# Fitting a nanobody to the helices of a transposase-like protein

How does a binder grip a helical surface whose middle offers little more than methyl groups? The site chosen on this transposase-like protein from Prosthecobacter has a shallow patch of alanines and leucines, bordered by long polar and charged side chains. A binder has to cover the nonpolar center without stranding those charges away from water.

Target sequence: MPPPPRYSPAEKATLIAAARAQIRQGISRKEVAHRLGVNLASLSGWLRESTLNMLYPPAPPTMPRNRSA

Starting nanobody: DVQLVESGGGLVQPGGSLRLSCAASGRLSDLVLIGWFRQAPGKAREFVVAILADVTIKDAVSLEGRFTISRDNAKNTVYLQINSLRPEDTAVYYCASSKIYRGPNAGGESLYDYWGQGTLVTVSS

Residues are numbered sequentially along each chain, with no antibody numbering scheme. All structures and effects on binding here are a prediction model's estimates, and none was measured.

In the starting design, the nanobody's CDR2 lay along the target helix running from T14 to Q22, while CDR1 and CDR3 met the stretch around the target's R35. A script chose the substitutions, and each variant was compared with the current lead, initially the starting design.

## The CDR3 and CDR2 contacts

The first variant, Y101I with P104Q in CDR3, scored far below the current lead. Y101 had rested against the target's L15 and L36 and formed backbone hydrogen bonds with R35 and G37, while P104 only brushed the target's E11. The variant could not be placed reliably, perhaps because isoleucine lacks the ring's reach, though the glutamine may have contributed.

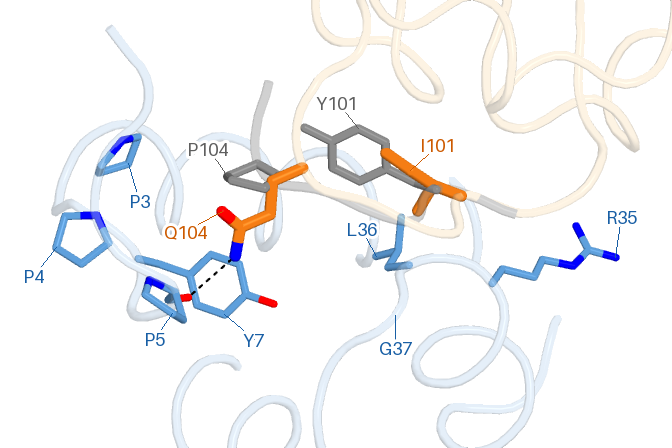
Y101I and P104Q near the target's L36 and G37, with old side chains in gray, new ones in orange and target residues in blue. Dashes in these pictures mark polar contacts in a single prediction; the text follows the consensus of the predictions, so the two can differ.

K99W with I100Y ranked worse. I100 had leaned on the target's H34 and R35, and K99 had grazed R35. Two adjacent aromatics may have crowded this edge, but the variant's position was too uncertain to tell.

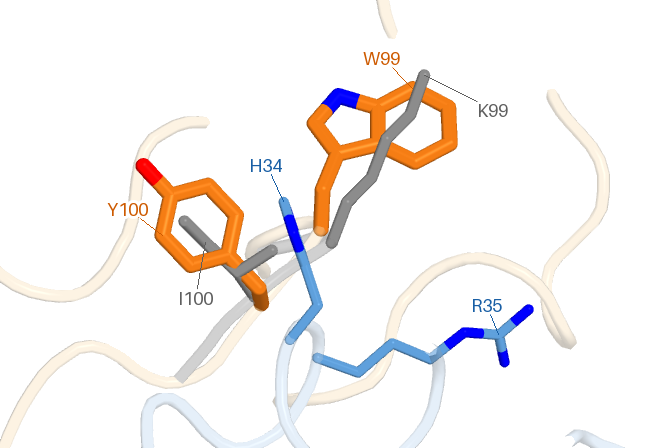
I100Y and K99W beside the target's H34 and R35.

Pairing D30S in CDR1 with I57S in CDR2 was predicted to weaken binding greatly, and no dependable complex emerged. The serines removed a negative charge near the target's R35 and a nonpolar contact with its T14, and either loss could have mattered.

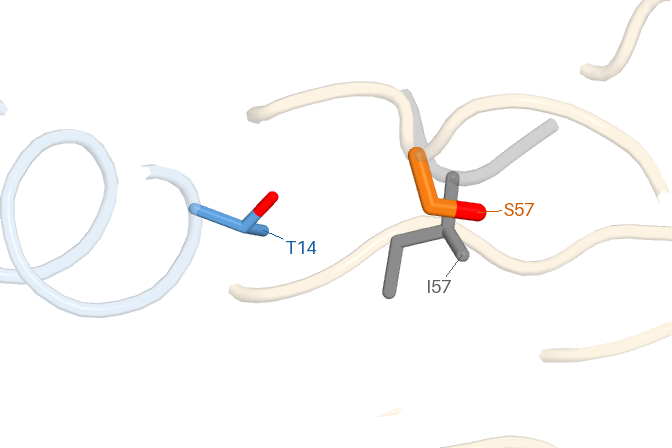
I57S next to the target's T14.

L52T with A53T ranked far worse, with the binding mode unresolved. L52 had covered the target's A18 and L36, and A53 had touched A18 and Q22. Threonine branches close to the backbone and carries a hydroxyl, plausibly an awkward match for this largely nonpolar patch.

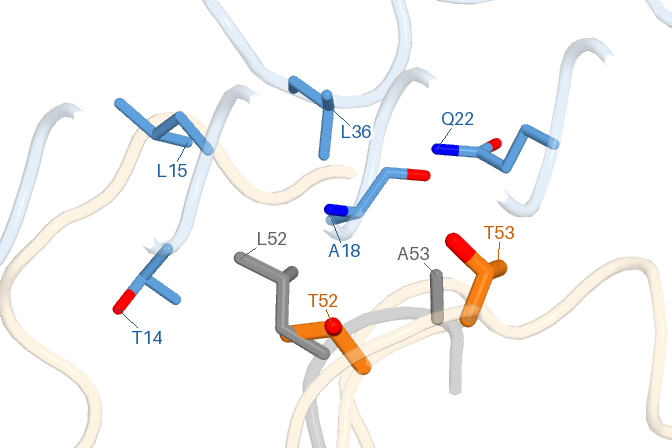
A53T and L52T, laid onto the earlier design's pose, near the target's A18, Q22 and L36.

A53D and D54G together scored far below the current lead and gave no trustworthy placement. Aspartate brought a charge to the position facing the target's A18, while glycine removed the side chain that had met its A21 and probably loosened the loop.

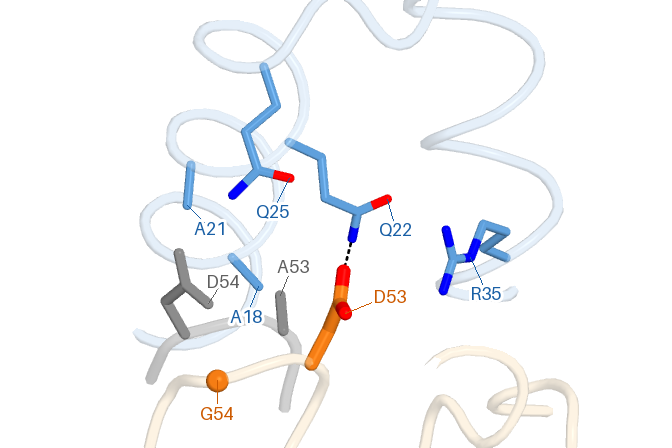
A53D and D54G near the target's A18, A21 and Q22.

## Around the target's leucines

The combination of L52M and Y101L was predicted to be very harmful. Both original residues had touched the target's L36. Their replacements were hydrophobic too, yet the docking became uncertain, suggesting that shape mattered as well as greasiness.

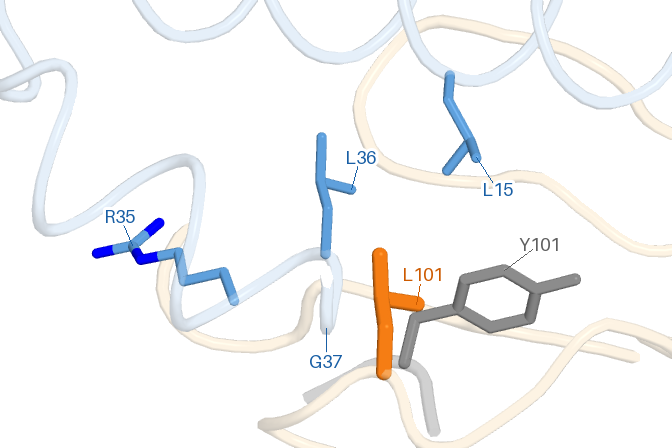
Y101L, laid onto the earlier design's pose, beside the target's L15, R35 and L36.

K99W with Y101S also ranked far worse and lacked a credible binding mode. Serine can keep tyrosine's backbone hydrogen bonds in principle, but it has almost no surface to offer the target's L15 and L36. The tryptophan's share of the loss was unknown.

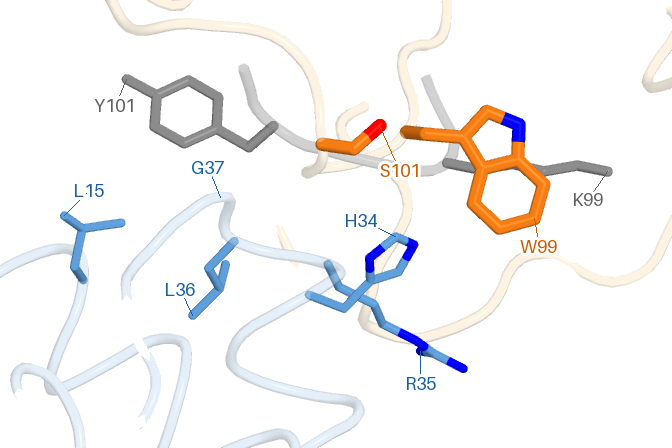
Y101S and K99W, laid onto the earlier design's pose, near the target's L15, H34, R35 and L36.

When L52M came with Y101V, the variant scored far below the current lead and could not be docked with confidence. Valine is probably too short to span the target's two leucines as the ring had, although both contacts with L36 had again changed at once.

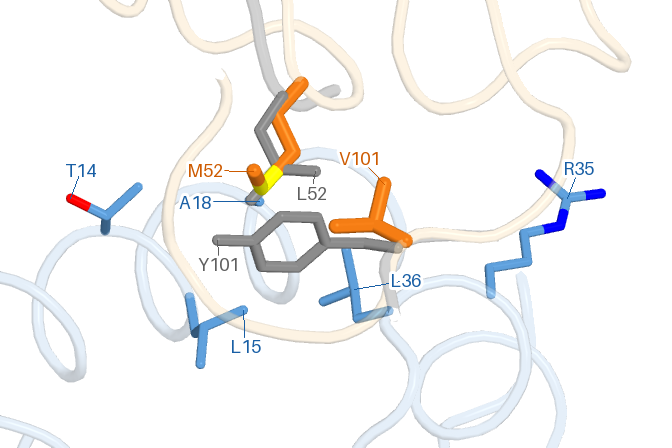
Y101V and L52M near the target's L15, A18 and L36.

## The alanine face and the histidine edge

A53R with V55I was predicted to weaken binding sharply. V55 had fitted against the target's A17 and A18, with A53 alongside. Both substitutions added bulk and one added charge, but the modelled complex was too doubtful to reveal a cause.

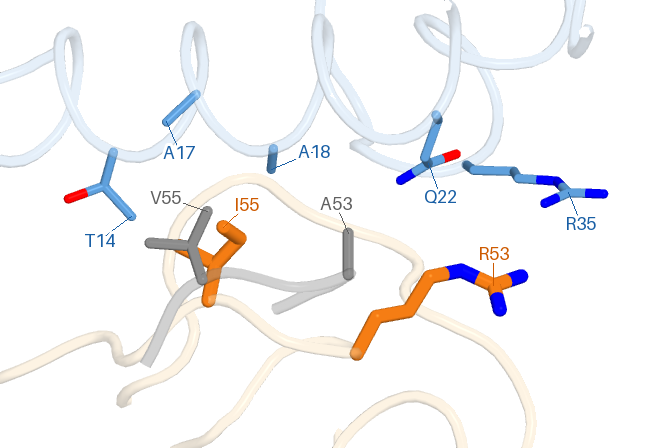
V55I and A53R facing the target's A17, A18 and Q22.

A53Y with K99R ranked better and became the current lead. Where the alanine had touched the target's A18 and Q22, the tyrosine lay against A21 and Q22, and the nanobody's D54 lost its contact with A21. A flat ring can cover both a methyl group and a glutamine's carbon stem, which may explain the gain. R99 only grazed the target's R35, as the lysine had, but its contribution could not be separated.

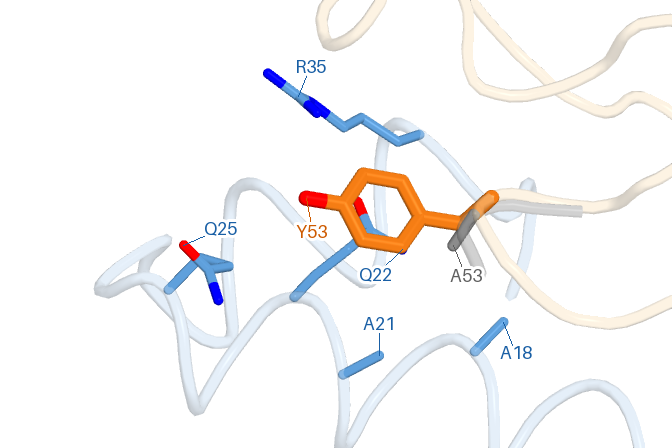
A53Y near the target's A18, A21 and Q22.

I100R with A106T was predicted to strengthen binding, and both were carried forward. The arginine touched the target's H34 and R35 more lightly than the isoleucine had, and T106 made no lasting contact. Elsewhere, Y101 gained a hydrogen bond to the target's E11 and P104 settled against that glutamate, while the nanobody's V32 and I57 eased away from R35 and T14, respectively. The benefit may therefore have come from a small shift in how the nanobody sat.

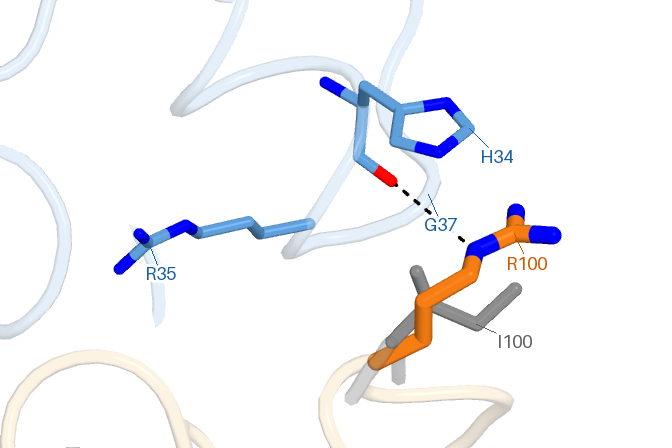
I100R beside the target's H34, R35 and G37.

Reverting two positions, Y53A and R100I, scored far below the current lead. A53 returned to the target's A18 and Q22, I100 to its H34 and R35, and the nanobody's V32 regained R35. These restored contacts apparently did not make up for losing the tyrosine, the arginine or both.

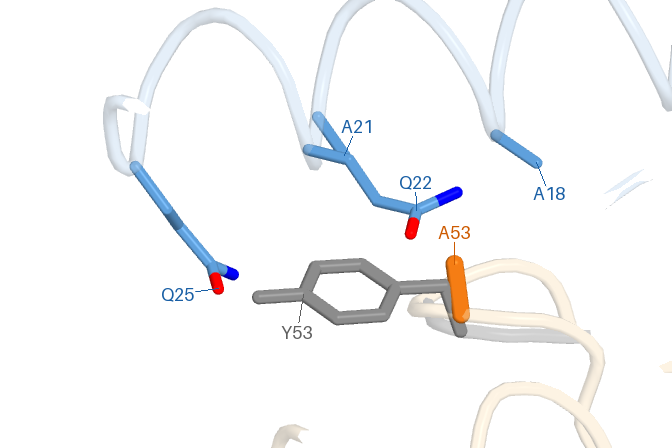
Y53A near the target's A18, A21 and Q22.

## CDR1 and the surrounding loops

I34V in the nanobody's CDR1 and L111K in its CDR3 were together predicted to be helpful, and this variant became the current lead. Neither position touched the target consistently before or after, so the contacts did not explain the gain.

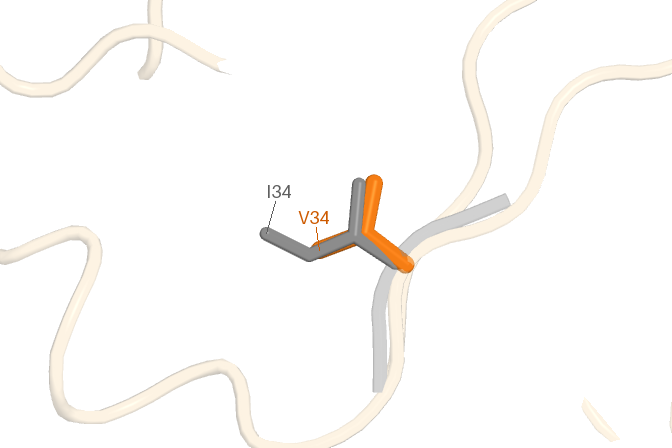
I34V in the nanobody, with no target residue close enough to be drawn.

V32Y with L52F ranked far worse, and its placement was unreliable. V32 had lain just within reach of the target's Q22, R35 and L36, beside the contact L52 made with A18 and L36. There may have been too little room for the added rings.

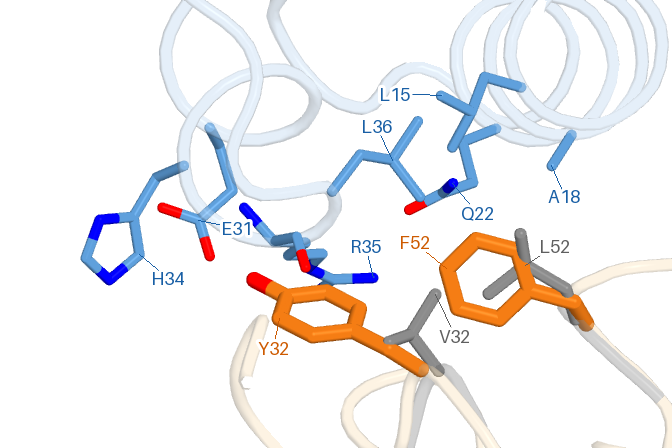
L52F and V32Y, laid onto the earlier design's pose, near the target's A18, Q22, R35 and L36.

S29W with Y101M was predicted to be strongly harmful and left no convincing complex. S29 had made a hydrogen bond involving backbone with the target's R35, where tryptophan added considerable bulk. Methionine could supply neither the ring that covered the target's L15 and L36 nor a hydroxyl for E11.

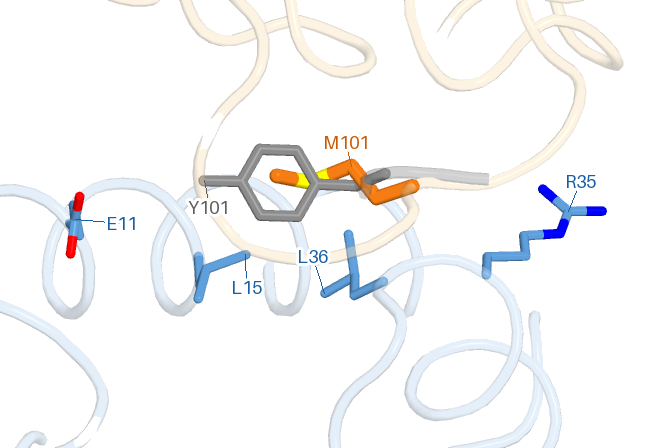
Y101M near the target's E11, L15, R35 and L36.

## Opposite the target's A21 and Q22

Y53G with P104L scored far below the current lead. Leucine kept proline's contact with the target's E11, whereas glycine gave up A21 and Q22 and only skimmed A18. That pointed toward the missing ring, although removing proline could also have relaxed CDR3.

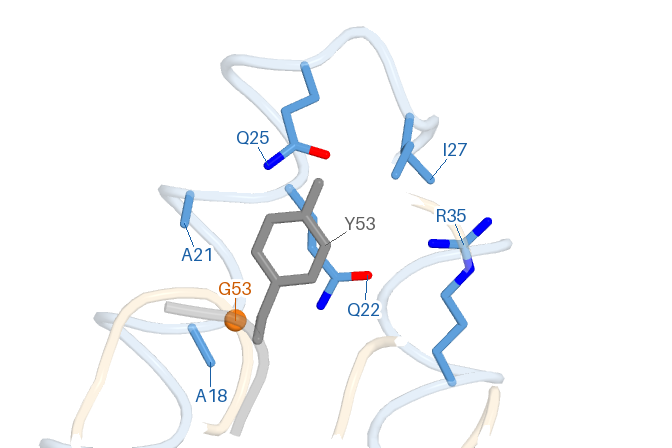
Y53G facing the target's A18, A21 and Q22.

Y53D and R100N together ranked far worse, with no well-defined binding mode. Aspartate is a small, charged substitute for a ring lying on the target's A21 and Q22, and asparagine shortened the side chain that by now rested on its H34.

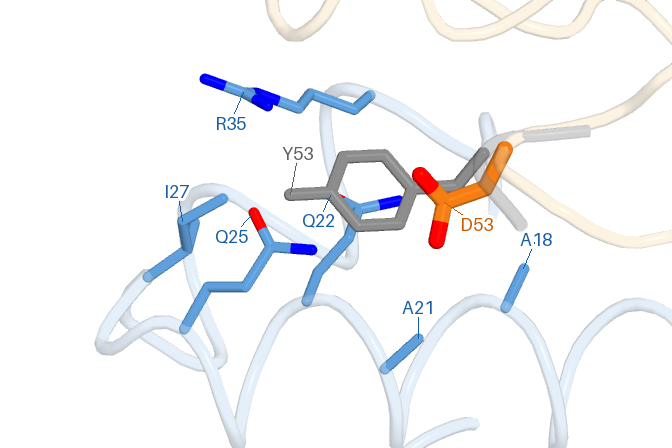
Y53D near the target's A21, Q22 and Q25.

Y53G with R100I was predicted to weaken binding substantially. Isoleucine still met the target's H34, but glycine made no persistent contact at all. Uncovering the target's A21 and Q22 was the likelier cause, though arginine's charge was lost too.

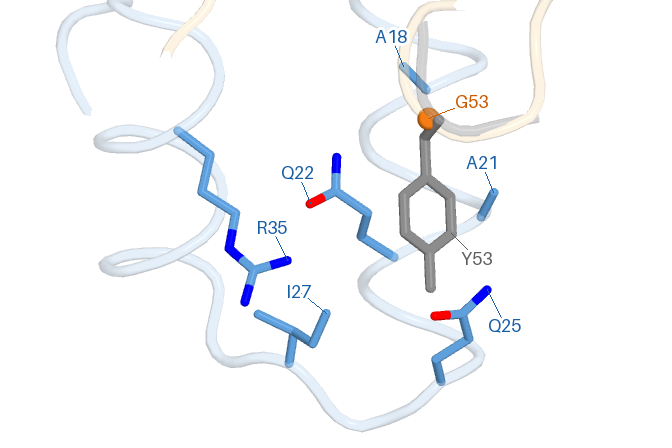
Y53G opposite the target's A18, A21 and Q22.

Y53A with R100I, now tried in the background containing V34 and K111, scored below the current lead. I100 kept the contact with the target's H34, A53 touched A18 and Q22, and the nanobody's D54 gained a salt bridge with the target's R24. That bridge may have softened the loss, which was smaller than this pair had caused earlier.

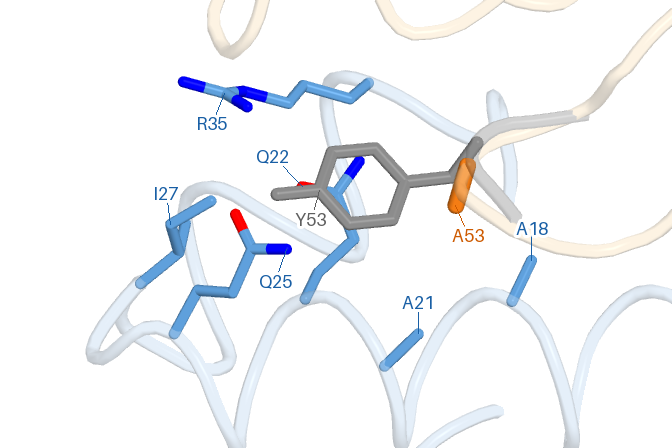
Y53A beside the target's A18, A21 and Q22.

## What the site asks of a binder

The best design carried I34V, A53Y, K99R, I100R, A106T and L111K. It ranked far better than the start, and its interface was predicted with confidence.

Final nanobody: DVQLVESGGGLVQPGGSLRLSCAASGRLSDLVLVGWFRQAPGKAREFVVAILYDVTIKDAVSLEGRFTISRDNAKNTVYLQINSLRPEDTAVYYCASSRRYRGPNTGGESKYDYWGQGTLVTVSS

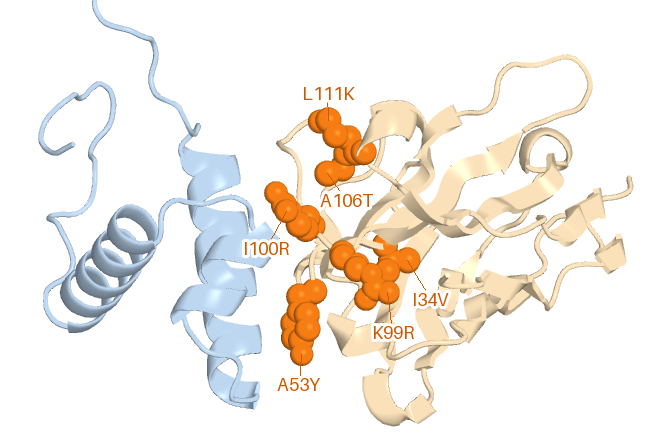
The final complex, with the target in pale blue, the nanobody in pale orange and side chains that differ from the start as orange spheres.

The predictions favor a closely fitted nonpolar center with a tyrosine on either side. The nanobody's L52 covered the target's A18 and L36, and V55 covered T14, A17 and A18. Y53 laid its ring on the target's A21 and Q22. Y101 spanned the target's L15 and L36 while hydrogen bonding to E11 and the backbone of R35.

At the rim, the predictions favor mostly polar partners. The nanobody's S29 hydrogen bonded to the target's R35, and D30 formed a salt bridge with it. R100 rested on the target's H34, and P104 on E11.

Substitutions always came in pairs, so the case for any single residue remains an inference. Still, the predictions argue against replacing Y101 with a nonaromatic residue, reshaping L52, putting a tiny or charged residue at position 53, or crowding the target's R35 with added aromatic rings.